# Substitutions in a nanobody designed against GcvH

The target was the glycine cleavage system protein GcvH from an unclassified Caballeronia.

Target sequence: MDFPQELRYTASHEWIRVEPDGIAAIGLTSHAGEALGDIVFVELPNVGADVTAGLACALVESVKAASDIYAPLTGKVTAINETVKNSPDTMMEAPYENWLFKISFDGEQQLAPLLSADDYAHGLE

Starting nanobody, numbered sequentially rather than by an antibody scheme: QVQLVESGGGLVQAEGSLRLSCLVSGDLSNAKSAGWYRQAPGKQREFVARIEEGDKLEYADSVRGRFTISKDNSKKTLYLQMGSLQPEDTAVYYCRLSRPRMYWGQGTQVTVSS

Structure prediction before any mutation:
């Protein structure tokens, strides 16, 4: 299973794409999708809400499980993916294109604890 | 900030009924969603019932027709009326609120004996 090398990852199976101007796009890895099965519901944070690294800020549900989605960075939510909100069953058709929400964050030092694709893959063994 | 306190759990025989309550320390009427989830030993936490925006009610298929979710905004309380209980309903039941932060209660044990 391939994890895009340009992304950063968390142990709780979020991926992070760093974008210009201190913005990060956040999604769930393909591994999270396999563990959950068919996703039927997602609750995304409100635009403008504050989030704190390591705290739950969203929820994903499948027929067999409900799991929190943890913010990988401290910051403010700047966008949510309305297509995924309205059609959560399509999220895992392209998990690395179907971002869930975006965070404006301060300080590149916040990126230091995030995992490379290789480190994330090794943590799955 | 917001605290959720579940009550009403306990031991009940199969086919029995229980009502769970979740007292919310904040305004329940402005919640994005409010719901109940449960976790049985050795299983992942699963969805049970939810009130969404517009007062839309959703239920897991396993409880539809047996459980009823409701709320009383003046009492700041979310309820789960559970009927026709089976041993498979044995779990810790958690109250959850989204407003705009996500809050979970500590859980209340429901045990259904055969």
């Amino acid at each position: 299973m391939d994890f895009p090398q340009e992304l950063r990852y968390t142990a709780s199976h979020e991926w992070i794409r760093v974008e210009p101007d201190g913005i990060a796009a956040i999604g769930l890895t393909s591994h999270a999708g396999e563990a959950l099965g068919d996703i039927v519901f997602v609750e995304l944070p409100n635009v403008g809400a504050d989030v704190t690294a390591g705290l739950a800020c969203a929820l994903v549900e499948s027929v067999k499980a409900a799991s929190d989605i943890y913010a990988p960075l401290t910051g403010k939510v700047t966008a949510i993916n309305e297509t995924v909100k309205n059609s959560p069953d399509t999220m895992m058709e392209a998990p690395y294109e179907n971002w869930l929400f975006k965070i404006s964050f301060d300080g590149e030092q916040q990126l230091a604890p995030l995992l490379s694709a290789d480190d994330y893959a090794h943590g799955l063994e | 900030q917001v605290q959720l306190v579940e009550s009403g759990g306990g031991l009940v025989q199969a086919e029995g009924s229980l009502r769970l309550s979740c007292l919310v320390s904040g305004d329940l009427s402005n919640a994005k969603s409010a719901g109940w989830y449960r976790q049985a030993p050795g299983k992942q936490r699963e969805f049970v019932a939810r009130i969404e925006e517009g007062d839309k009610l959703e239920y897991a298929d396993s409880v539809r027709g047996r459980f009823t979710i409701s709320k009383d905004n003046s009492k700041k309380t979310l309820y789960l009326q559970m009927g026709s209980l089976q041993p498979e309903d044995t779990a810790v039941y958690y109250c959850r609120l989204s407003r705009p932060r996500m809050y979970w209660g500590q859980g209340t044990q429901v045990t259904v004996s055969s």

All structures and outcomes here were predicted by modelling, and none was tested experimentally.

## Step 1: R to K at position 50

With R to K at position 50 in CDR2, the nanobody was predicted to be a far worse binder than the running best, at this point the starting design. R50 had rested against target F41 and formed a salt bridge with target E61. The variant could not be placed reliably on the target. Lysine keeps the positive charge, so arginine's longer reach and flat guanidinium group probably mattered too.

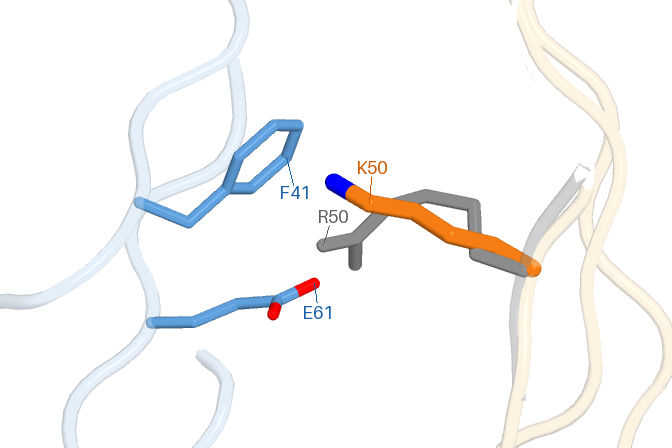
R to K at position 50, overlaid on the earlier pose near F41 and E61, with the old side chain gray, the new one orange and target residues blue. In every panel, a dashed line is a polar contact in that particular model; some don't hold up in repeat predictions, and the text doesn't count them.

## Step 2: K to I at position 32 and R to A at position 96

Computationally, the binder carrying K to I at position 32 (CDR1) and R to A at position 96 (CDR3) bound far less favorably than the running best. K32 had touched target E43 and hydrogen-bonded to N46 and the L44 backbone. R96 had formed a salt bridge with E43 and lain against target L59. Neither new side chain can make such polar contacts, but their separate effects were unknown.

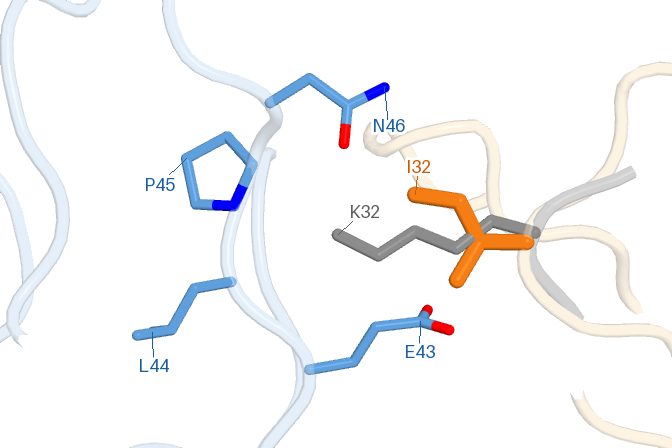
K to I at position 32, overlaid on the earlier pose beside target E43, L44, P45 and N46.

## Step 3: R to Y at position 96

The predicted affinity of the variant with R to Y at position 96 came out far behind the running best. No dependable complex emerged. Tyrosine might cover target L59, but like alanine it offers no charge to target E43, which suggested that the salt bridge was important.

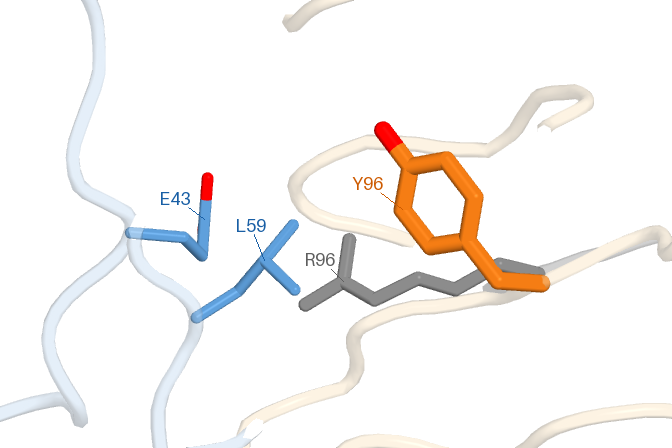
R to Y at position 96, with target E43 and L59.

## Step 4: R to E at position 50 and S to R at position 98

Together, R to E at position 50 and S to R at position 98 in CDR3 were expected to leave the nanobody much less able to bind. The first put a negative charge where R50 had paired with target E61. The second replaced a small hydrogen-bond partner of target E43 with a long one. Repulsion was plausible, though the model gave no trustworthy arrangement in which to check it.

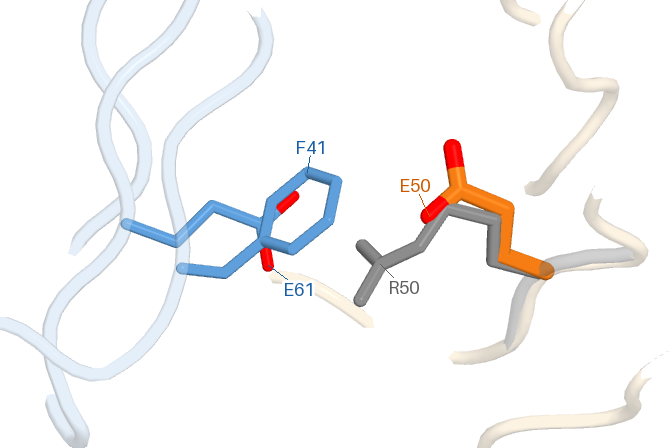
R to E at position 50, overlaid on the earlier pose near target F41 and E61.

## Step 5: M to S at position 102

The computed outcome of M to S at position 102 in CDR3 was strongly positive for binding, and this variant became the running best. M102 had lain against target E43, C57 and A58. S102 instead sat against target A56, made a backbone-to-backbone hydrogen bond with it, and hydrogen-bonded to target D68. Binder R101 also gained contact with target L55. The smaller, polar residue apparently let the loop settle against the target's backbone while offering a hydroxyl to a carboxylate.

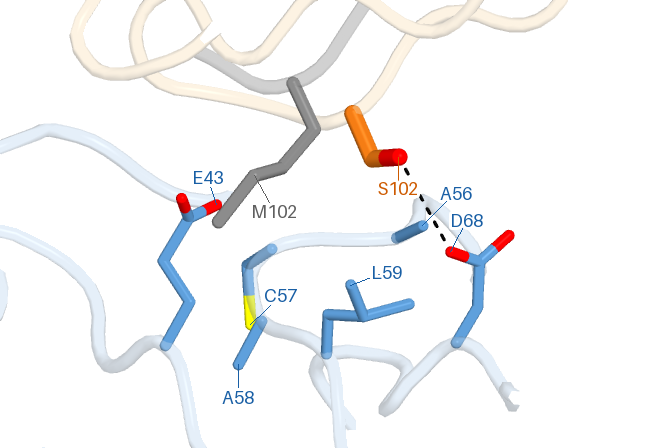
M to S at position 102, with target E43, A56, C57, A58, L59 and D68.

## Step 6: R to G at position 101 and S to M at position 102

The variant with R to G at position 101 and S to M at position 102 was predicted to be about as good a binder as the running best, which was retained. G101 made no lasting target contact, whereas R101 had touched L55. M102 rested on target A56 and C57 without serine's hydrogen bonds. The contacts did not explain the tie, although a flexible glycine may have helped the loop accommodate methionine.

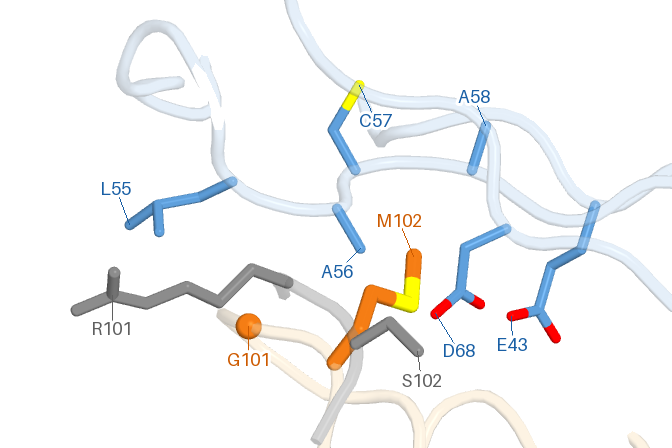
R to G at position 101 and S to M at position 102, with target E43, L55, A56, C57, A58 and D68.

## Step 7: R to K at position 50 and S to Y at position 102

In the model, the binder carrying R to K at position 50 and S to Y at position 102 bound far less favorably than the running best. Tyrosine might have crowded serine's place by target A56 and D68. However, K50 alone had been very damaging in step 1, so this result said little about Y102.

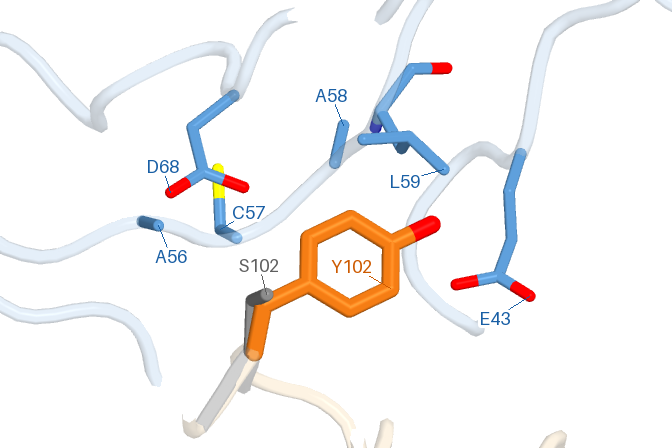
S to Y at position 102, overlaid on the earlier pose near target E43, A56, C57, A58, L59 and D68.

## Step 8: R to K at position 101 and S to R at position 102

With R to K at position 101 and S to R at position 102, predicted affinity fell far behind the running best, and the binder's placement became uncertain. The substitutions altered the residues touching target L55, A56 and D68. Arginine could in principle pair with D68, but may have been too large for this stretch of the loop.

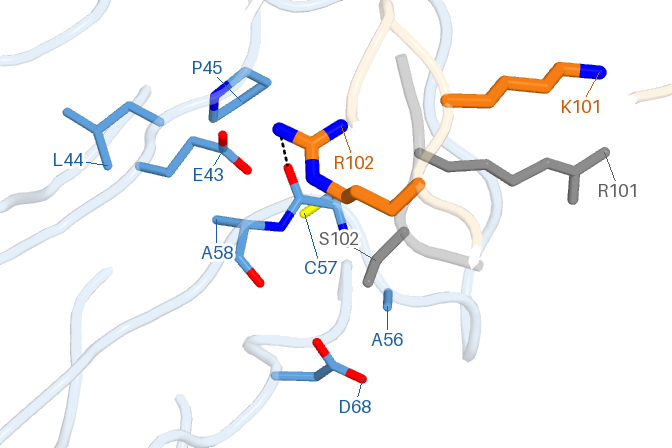
R to K at position 101 and S to R at position 102, with target E43, L44, P45, A56, C57, A58 and D68.

## Step 9: K to F at position 32 and S to K at position 102

The combination of K to F at position 32 and S to K at position 102 was expected to leave the nanobody much less able to bind. Phenylalanine cannot reproduce K32's hydrogen bonds to target L44 and N46, and lysine is much longer than the serine that had met target D68. Either could have been responsible.

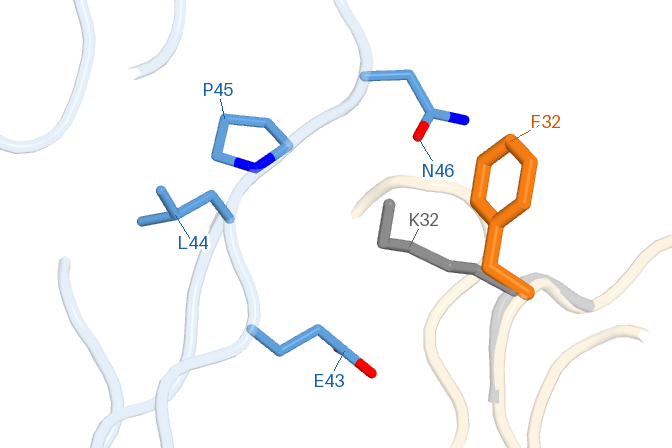
K to F at position 32, overlaid on the earlier pose beside target E43, L44, P45 and N46.

## Step 10: R to K at position 101

The computed outcome of R to K at position 101 alone was negative for binding. R101 had lain against target L55, whereas K101 only grazed L55 and A56. The backbone hydrogen bond between binder S102 and target A56 also disappeared, so arginine may have helped position its serine neighbor. The loss was milder than in step 8, suggesting that R102 had added to the damage there.

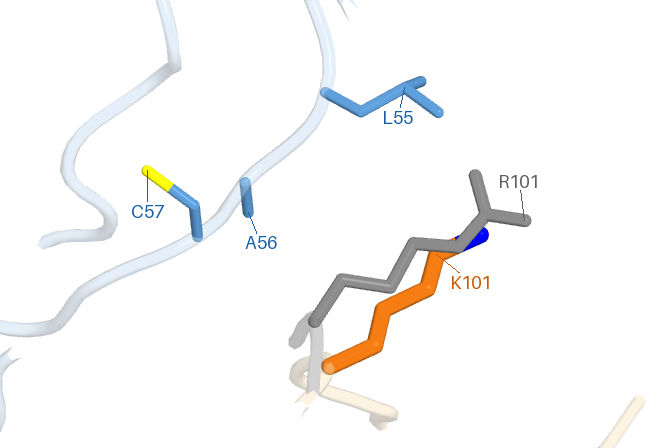
R to K at position 101, with target L55, A56 and C57.

## Step 11: R to L at position 50

The variant with R to L at position 50 was predicted to be a far worse binder than the running best, with no well-defined binding mode. Leucine could offer a nonpolar surface to target F41 but no salt bridge to E61. Together with the lysine result, this suggested that neither hydrophobicity nor charge alone was enough.

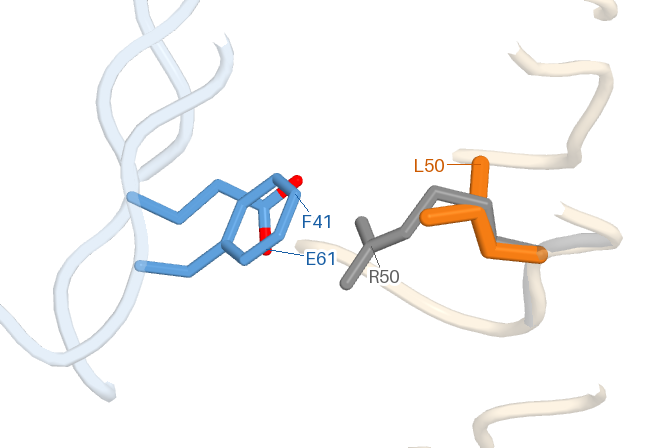
R to L at position 50, overlaid on the earlier pose near target F41 and E61.

## Step 12: S to R at position 33 and R to K at position 50

Computationally, the binder carrying S to R at position 33 in CDR1 and R to K at position 50 bound far less favorably than the running best. S33 had hydrogen-bonded to target E43, which an arginine might also reach. Any such effect was obscured by the accompanying loss of R50 beside target F41 and E61.

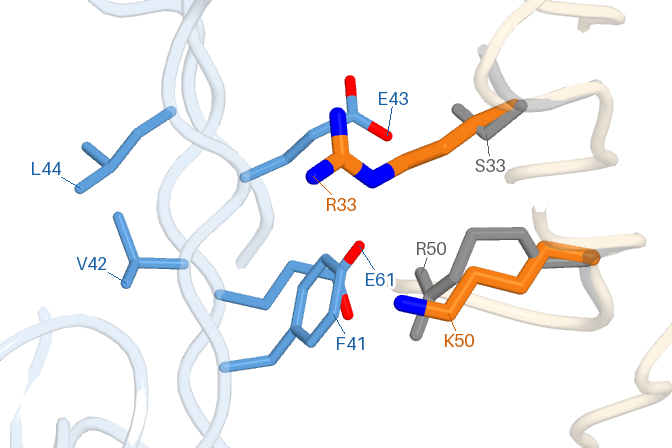
S to R at position 33 and R to K at position 50, overlaid on the earlier pose near target F41, V42, E43, L44 and E61.

## Step 13: S to Y at position 98 and P to A at position 100

With S to Y at position 98 and P to A at position 100, both in CDR3, predicted affinity came out ahead, giving a new running best. S98 had hydrogen-bonded to target E43. Y98 lay against target E43, L44 and C57 and hydrogen-bonded to the backbones of the latter two. P100 had rested on target A49, whereas A100 only brushed A49, D50, A56 and C57.

Tyrosine's broad ring and polar tip plausibly suited this site, though removing proline may also have freed the loop. Meanwhile, binder K32 lost contact with E43 and came near the like charge of target K85.

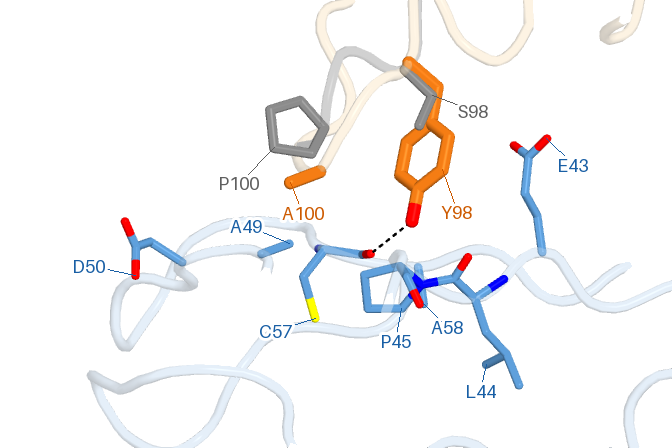
S to Y at position 98 and P to A at position 100, with target E43, L44, P45, A49, D50, C57 and A58.

## Step 14: K to Q at position 32 and A to N at position 100

Together, K to Q at position 32 and A to N at position 100 were expected to leave the nanobody better able to bind, and both were carried forward. Q32 kept the hydrogen bond to target N46 and lost the one to the L44 backbone, but placed no charge near target K85. N100 replaced alanine's glancing contacts by settling against target P45 and A49 and hydrogen-bonding to the N46 backbone. Reduced repulsion, a closer fit or both could explain the gain.

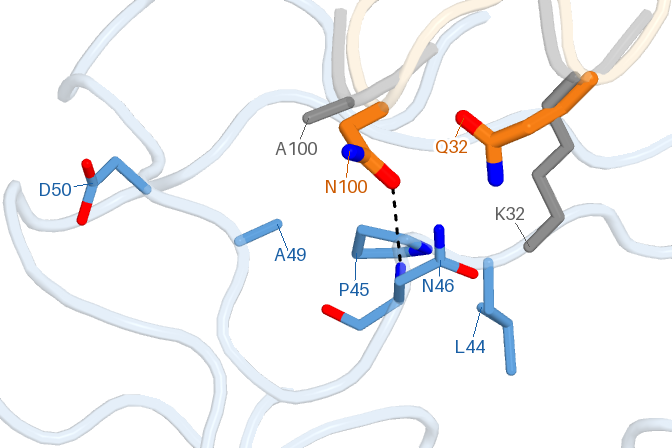
K to Q at position 32 and A to N at position 100, with target L44, P45, N46, A49 and D50.

## Step 15: R to Y at position 96 and N to Y at position 100

The computed outcome of R to Y at position 96 with N to Y at position 100 was strongly negative for binding. Y96 again removed the charge paired with target E43, as in step 3. Y100 put a large ring where asparagine had met target P45, N46 and A49, but its own effect could not be separated.

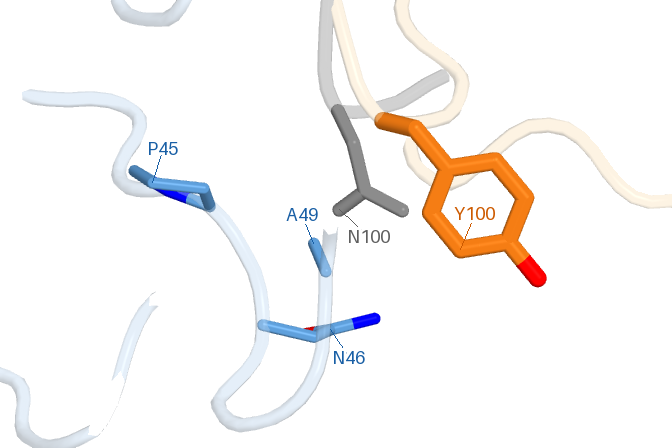
N to Y at position 100, with target P45, N46 and A49.

## Step 16: Q to N at position 32 and R to A at position 50

The variant with Q to N at position 32 and R to A at position 50 was predicted to be a far worse binder than the running best. The shorter amide might have fallen short of target N46. Given the earlier results at position 50, losing arginine's contacts with target F41 and E61 was the likelier cause.

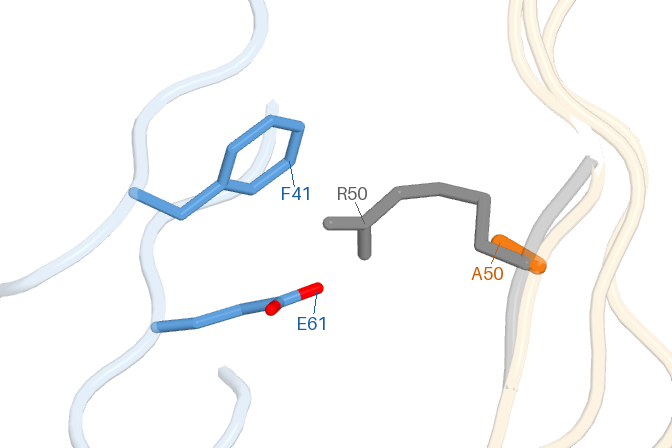
R to A at position 50, overlaid on the earlier pose near target F41 and E61.

## Step 17: N to G at position 100 and S to Y at position 102

In the model, the binder carrying N to G at position 100 and S to Y at position 102 bound far less favorably than the running best. Glycine removed the side chain that had rested on target P45 and A49, while tyrosine added bulk near target A56 and D68. No convincing complex was found, and either substitution could have contributed.

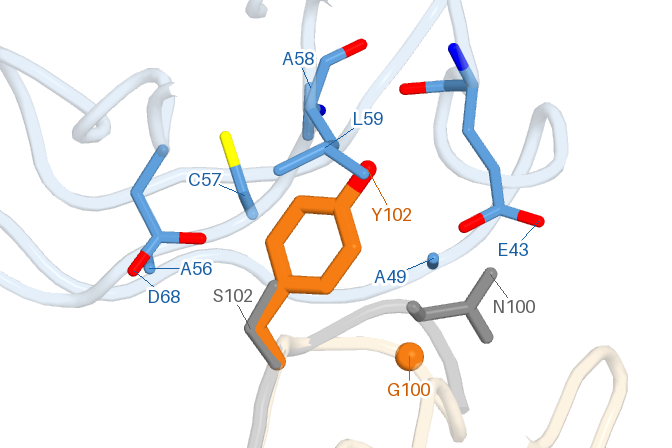
N to G at position 100 and S to Y at position 102, overlaid on the earlier pose near target E43, A49, A56, C57, A58, L59 and D68.

## The final design

The best design overall came from step 14 and differed from the start at Q32, Y98, N100 and S102. It was predicted to bind far better than the starting nanobody, through a confidently modelled interface.

Final sequence: QVQLVESGGGLVQAEGSLRLSCLVSGDLSNAQSAGWYRQAPGKQREFVARIEEGDKLEYADSVRGRFTISKDNSKKTLYLQMGSLQPEDTAVYYCRLYRNRSYWGQGTQVTVSS

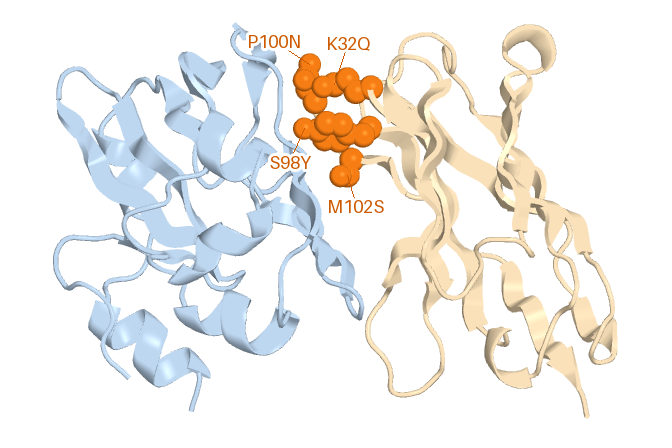
The final complex, with the target pale blue, the binder pale orange and side chains that differ from the start as orange spheres.

## What this target wants from a binder

The predictions favored arginine at binder positions 50 and 96. R50 joined target F41 and E61, and R96 joined target E43 and L59. Every variant lacking either arginine fared far worse.

In CDR3, they favored tyrosine at 98 against target E43, L44 and C57, asparagine at 100 beside P45, N46 and A49, and serine at 102 by A56 and D68. With that serine, arginine was preferred to lysine at 101, although G101 with M102 did about as well. In CDR1, neutral glutamine at 32 reached target N46. The preferences at 32, 98 and 100 rested on paired substitutions.

Binder S33 retained its hydrogen bond to target E43. Framework residues Y37, Q44, R45, F47 and W104 completed the interface, mainly around target L59, E61, A65, A66 and D68, but were never varied.

Above all, the predictions argued against replacing R50 or R96, even with lysine in the case of R50. More tentatively, since these changes never came alone, they disfavored hydrophobic side chains at 32 and tyrosine, arginine or lysine at 102.